Mutating a nanobody against an HMA domain

The target is an HMA domain-containing protein from Pedobacter antarcticus.

Target sequence: MAPLENIETLSLPVLGMTCAACAGSVESIIGSQPGVNKAEVNYATQSVKILFRPDQVQPTTFQKAVQSIGYDLILDTESGKEKQSP

Starting nanobody, numbered sequentially along the chain: QVQLQESGGGLVQAGGSLRLSCAASGSISSFSMMGWYRQAPGKLRELVAAIFSGGGTAYADSVKGRFTISRDNAKNTVYLQMNSLKAEDTAVYYCNAARIRDSEQYKYWGQGTQVTVSS

A model of the two together, with the target as the first chain:
Amino acid sequence: MAPLENIETLSLPVLGMTCAACAGSVESIIGSQPGVNKAEVNYATQSVKILFRPDQVQPTTFQKAVQSIGYDLILDTESGKEKQSP
Amino acid sequence: QVQLQESGGGLVQAGGSLRLSCAASGSISSFSMMGWYRQAPGKLRELVAAIFSGGGTAYADSVKGRFTISRDNAKNTVYLQMNSLKAEDTAVYYCNAARIRDSEQYKYWGQGTQVTVSS
Repeated sequence: MAPLENIETLSLPVLGMTCAACAGSVESIIGSQPGVNKAEVNYATQSVKILFRPDQVQPTTFQKAVQSIGYDLILDTESGKEKQSP
Repeated sequence: QVQLQESGGGLVQAGGSLRLSCAASGSISSFSMMGWYRQAPGKLRELVAAIFSGGGTAYADSVKGRFTISRDNAKNTVYLQMNSLKAEDTAVYYCNAARIRDSEQYKYWGQGTQVTVSS
């Protein structure tokens, strides 16, 4: 049925993204993954919003992709410890 | 509208080398990223290497030091030089390109080329 596109949305922190051009690389490498509909970086908040099909791709794939270009993607976004960074 | 044509796959002995080519139907400078994915039987398609419009590159950990991605803007072609090949490199290799315009993402795929590494 129509809503069975099974699209999930995640917003995850990206570490090490020190320039606006880096945002494009992050968007491209995540967005190129099979099963990803869209990846949109918000440079001001240092995060990426990913629309994807969880039956085709897993967040660990996004993390590996971001790490391969020299940054990190934090998969545990609801941890209080992550939010308590000074 | 965008067409990617892969070539250079085949059968190669372990320890050998192979060079894949991916020719684009238009200027490769219009893409934010070009790269290679691979898929082995029963596995998900995984990123192997990427080259970005700014010249930066990325590699999967399993291929670092053995594979090199490069591009030739005059020929609108991206290459993957694969050295020291191992049996686990056996897969169908897909050329991929991505374009970002106004926060919209477009991605394009080739048909794939088989790489088989024999012992």

All structures and effects described here are computed rather than measured, and come from comparing predicted interfaces.

The mutation S32->G in CDR1 weakens the modelled interaction relative to the starting nanobody. The binder's serine hydrogen-bonds to S28 on a target helix, whereas the mutant cannot be placed on the target with confidence. Glycine has no side chain to offer S28 and makes a backbone more flexible, and either could contribute.

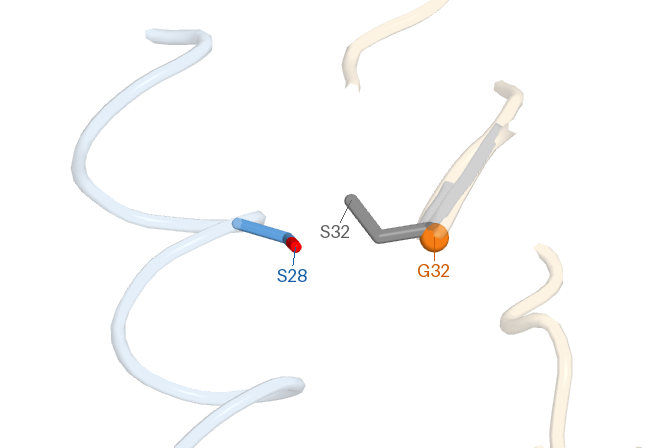
S32->G is overlaid on the earlier pose beside target S28, with the old side chain in gray, the new residue in orange and the target in blue. In every panel, a dashed line is a polar contact in that particular model; a bond that most other predictions lack is treated as absent in the text.

With M33->I, also in CDR1, predicted binding is stronger. Methionine lies against target S28, I29 and S32; isoleucine keeps S28 and I29 but leaves S32. Elsewhere, binder F52 gains contact with target S28, while Y37, A58 and Q105 give up some packing. A compact, less flexible hydrophobic side chain may sit better against this helix. This mutant becomes the running best.

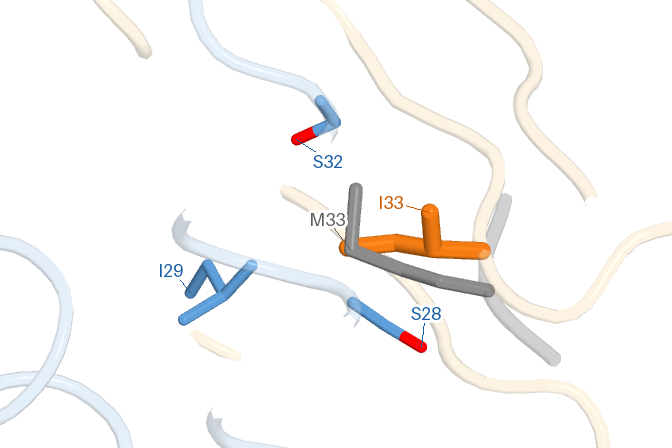
M33->I is shown with target S28, I29 and S32.

Combining I33->V/A58->V/S103->G brings a large predicted loss. No reliable pose emerges, so the new contacts are unknown. Valine shortens the side chain resting on target S28 and I29, while the other mutations alter CDR2 beside target S68 and CDR3 near target K38. Their effects cannot be separated here.

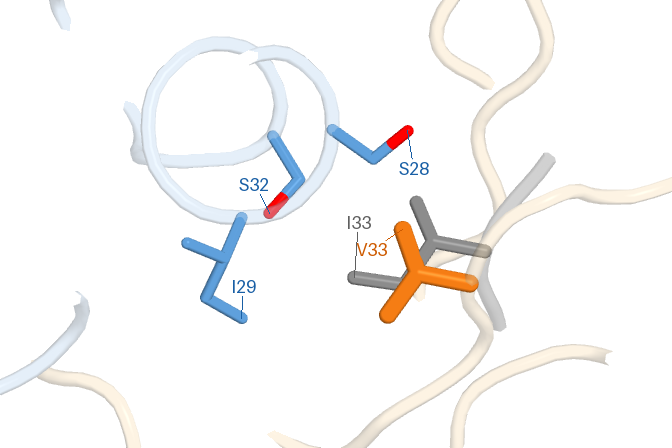
I33->V is shown with target S28, I29 and S32.

Predicted affinity is much lower for F52->I in CDR2. The phenylalanine ring spans target S25, S28, I29 and I69, bridging two helices, and the isoleucine mutant has no dependable pose. Isoleucine is also hydrophobic, so its shape, branched next to the backbone, may be the difficulty.

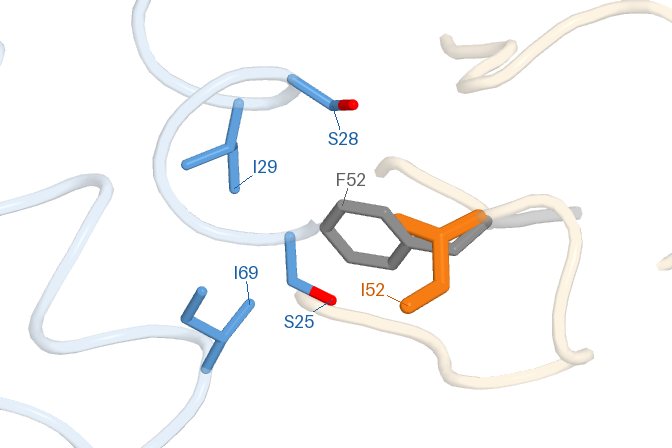
F52->I is overlaid on the earlier pose with target S25, S28, I29 and I69.

The modelled interface deteriorates sharply with F52->Y/Y59->A/S103->R, and the binder's placement becomes uncertain. Tyrosine adds a hydroxyl to a ring in a partly hydrophobic site, alanine removes an aromatic group that grazes target S68, and arginine puts positive charge near target K38. Any of these could be responsible.

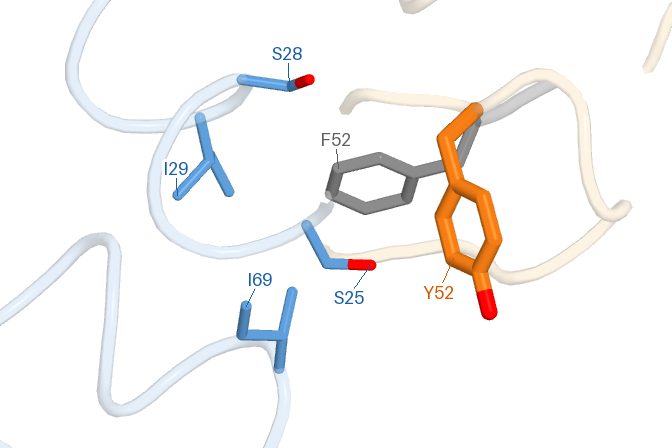
F52->Y is overlaid on the earlier pose with target S25, S28, I29 and I69.

A98->L in CDR3 makes the modelled interaction much stronger. Alanine rests on target S32, whereas leucine reaches S28 and G31. Glycine leaves an open patch on a helix surface, which a longer nonpolar side chain can plausibly cover. New hydrogen bonds also join binder N96 to the backbone of target S32, and the backbone of binder S103 to target K38. The leucine is carried forward with I33.

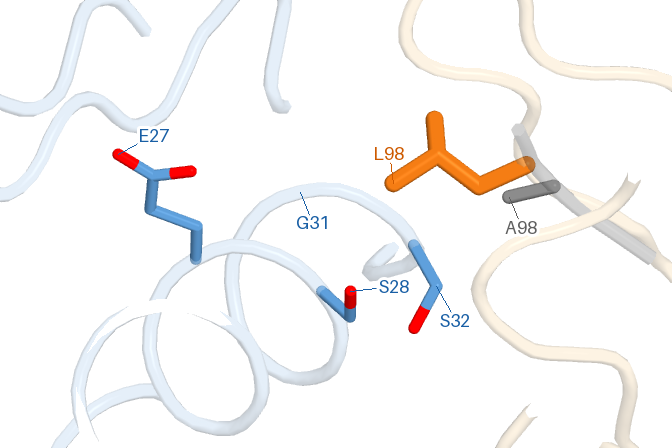
A98->L is shown with target E27, S28, G31 and S32.

On its own, A58->V leaves predicted binding essentially unchanged. Alanine only skims target I29, S68 and I69. Valine packs against the latter two, but binder L47 loses its contact with target I29, so the changes may cancel. The running best keeps alanine.

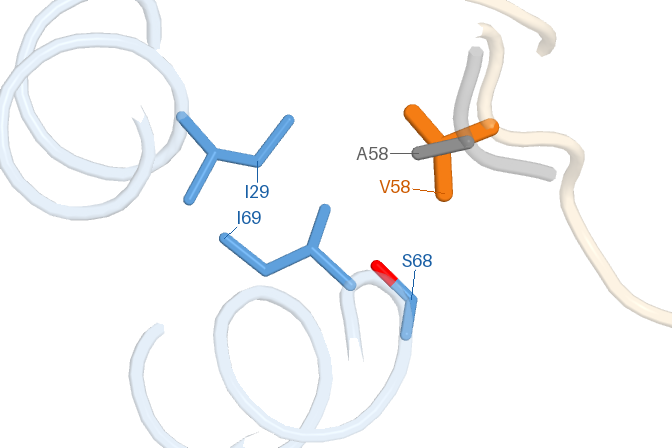
A58->V is shown with target I29, S68 and I69.

For I33->H/A58->Q/K107->S, predicted affinity is far lower, and no trustworthy complex is obtained. In the running best, K107 of CDR3 hydrogen-bonds to the backbone of target G31, Q33 and V36, where the helix gives way to a loop. Lysine's positive tip suits the carbonyls exposed at a helix end, and serine is probably too short to reach them. However, the larger polar residues at binder positions 33 and 58 may share the responsibility.

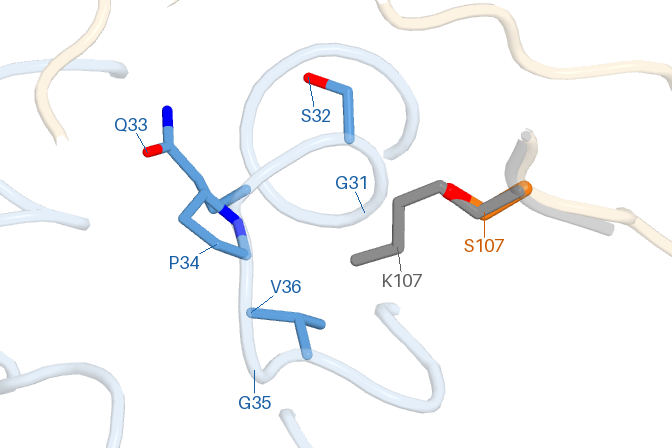
K107->S is overlaid on the earlier pose with target G31, S32, Q33, P34, G35 and V36.

A large predicted loss follows L98->V. Valine touches target S32, as alanine did, and gives up leucine's contacts with S28 and G31. Hydrophobic character alone therefore seems insufficient at this position without the length to reach along the helix.

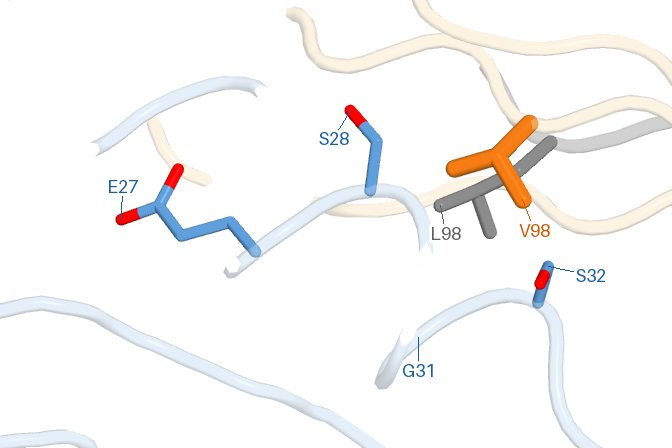
L98->V is shown with target E27, S28, G31 and S32.

The modelled interface improves with S32->N/S103->G/Q105->H. In CDR3, histidine retains glutamine's packing on target K38 and its hydrogen bond to the backbone of A39, and adds packing on A39. Binder L98 also gains contact with target S32. Meanwhile, N32 and G103 lose the hydrogen bonds their serines made to target S28 and K38, respectively, so neither bond appears essential. The histidine ring may fit the target strand well, but no mutant isolates its contribution. All three mutations enter the running best.

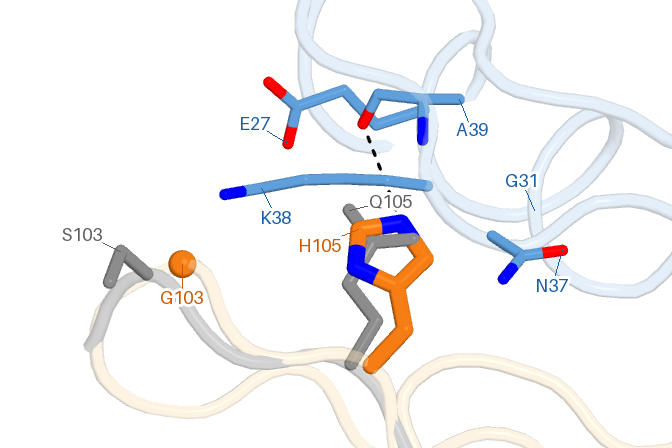
Q105->H and S103->G are shown with target E27, G31, N37, K38 and A39.

Predicted binding is much weaker with L98->F/G103->S/K107->Q. Phenylalanine touches the same target residues as leucine, and position 103 remains only loosely in contact with target K38. Neutral glutamine keeps the hydrogen bond to the backbone of target G31 but loses those to Q33 and V36, and binder Y37 loses its bond to the Q33 backbone. This thinned network is a plausible cause, although the bulkier ring at 98 cannot be excluded.

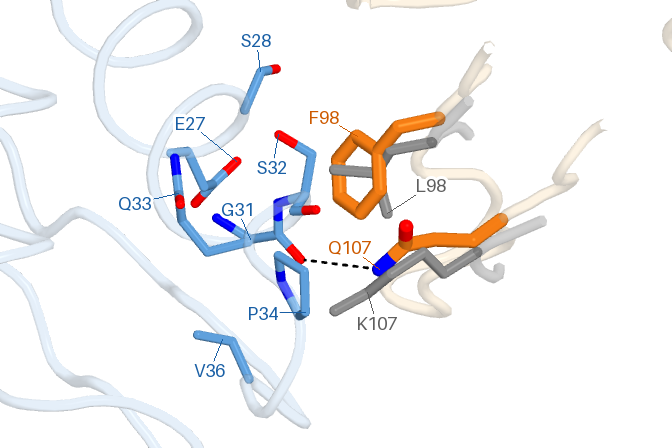
K107->Q and L98->F are shown with target E27, S28, G31, S32, Q33, P34 and V36.

F52->L makes little difference to predicted affinity. Leucine retains target S25 but lets go of S28, I29 and I69, and binder L47 also leaves target I29. The contacts do not explain why this costs so little. Leucine branches farther from the backbone than isoleucine, which may matter, though the two were tested in different backgrounds. Phenylalanine stays in the running best.

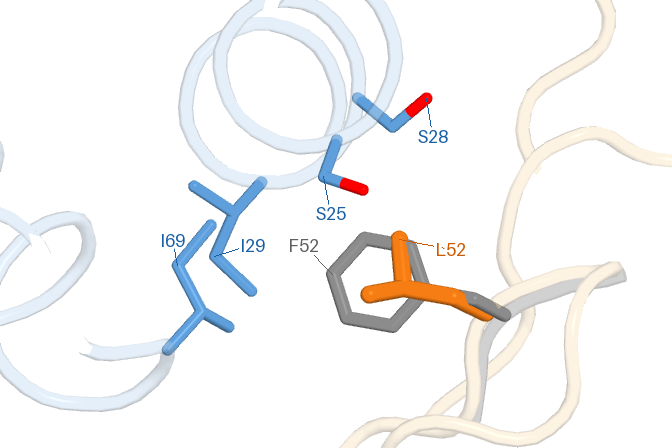
F52->L is shown with target S25, S28, I29 and I69.

The modelled interaction becomes far weaker with L98->Q. Leucine covers target S28, G31 and S32, while the glutamine mutant yields no credible pose. Glutamine has enough length, but burying its amide without suitable hydrogen-bond partners would be costly, which suggests that this site needs a nonpolar group.

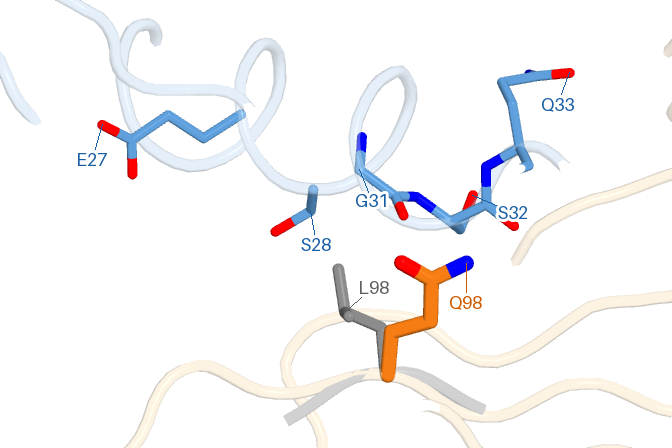
L98->Q is overlaid on the earlier pose with target E27, S28, G31, S32 and Q33.

With A58->H, the modelled interface deteriorates markedly. Histidine turns alanine's glancing contacts with target I29, S68 and I69 into packing, and hydrogen-bonds to S68. These added contacts do not account for the result. A bulky polar ring may crowd the site or be poorly accommodated beside the isoleucines, whereas the smaller valine was tolerated.

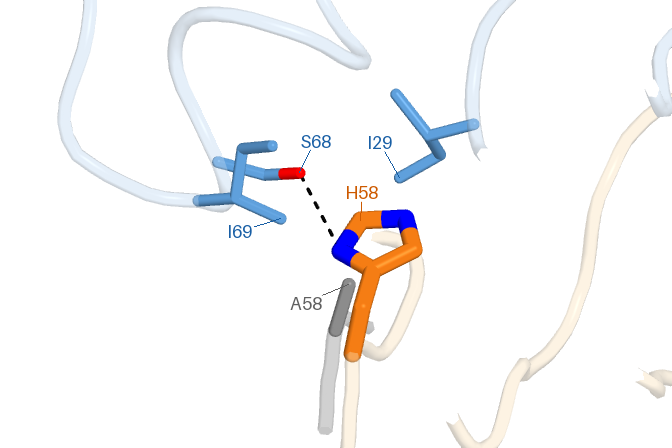
A58->H is shown with target I29, S68 and I69.

I33->Y produces a large predicted loss. Tyrosine meets target S32 instead of S28 and I29. In CDR3, L98 loses target S32 and I100 loses target E27, although the G103 backbone gains a hydrogen bond to target K38. The ring seems too large for the space isoleucine occupies and may disturb the neighbouring packing.

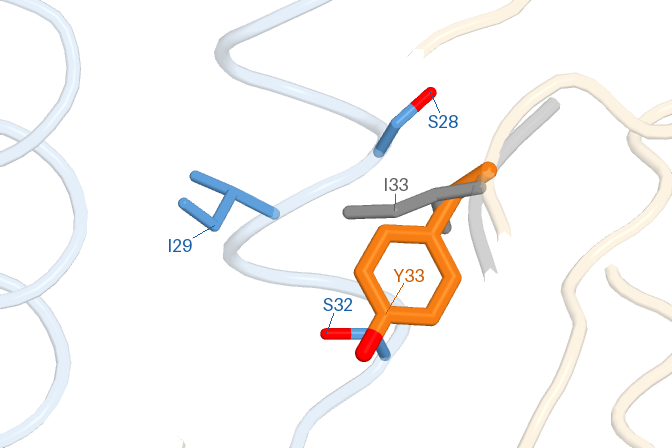
I33->Y is shown with target S28, I29 and S32.

The reversion L98->A lowers predicted affinity. Alanine retains only target S32, leaving S28 and G31, and binder I100 again loses target E27. Leucine's advantage thus persists alongside the later mutations, consistent with a need for nonpolar reach.

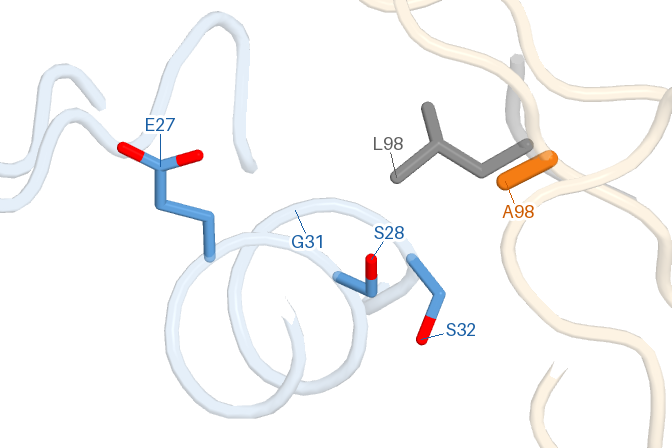
L98->A is shown with target E27, S28, G31 and S32.

The best design overall carries S32->N/M33->I/A98->L/S103->G/Q105->H. Its interface is modelled with confidence, and its predicted binding is much stronger than that of the starting nanobody.

Final nanobody: QVQLQESGGGLVQAGGSLRLSCAASGSISSFNIMGWYRQAPGKLRELVAAIFSGGGTAYADSVKGRFTISRDNAKNTVYLQMNSLKAEDTAVYYCNALRIRDGEHYKYWGQGTQVTVSS

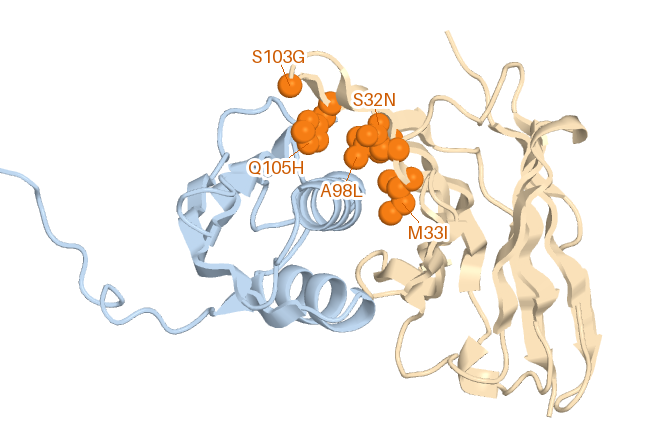
The final complex is shown with the target in pale blue, the binder in pale orange and the side chains that differ from the start as orange spheres.

Against this target, the predictions favor well-fitted nonpolar side chains along the helix from S25 to S32. The clearest preferences are leucine at binder position 98, covering target S28, G31 and S32, and isoleucine at 33, against S28 and I29. Position 52 takes phenylalanine, which also reaches target I69, or leucine. Position 58 does best kept small, as alanine or valine.

At the end of that helix, the predictions favor retaining binder K107, with its hydrogen bonds to the target backbone, although it was only changed in combination. Histidine at 105 fits against target K38 and A39, with its benefit established only alongside N32 and G103. The binder's framework also takes part: Y37 hydrogen-bonds to target S32 and Q33, R45 and W109 rest on P34, and L47 meets I29, though none of these was mutated.

The substitutions to avoid, according to the predictions, are short or polar residues at binder position 98, tyrosine at 33, isoleucine at 52, histidine at 58 and glycine at 32. Shape and fit appear to matter more here than simply adding contacts.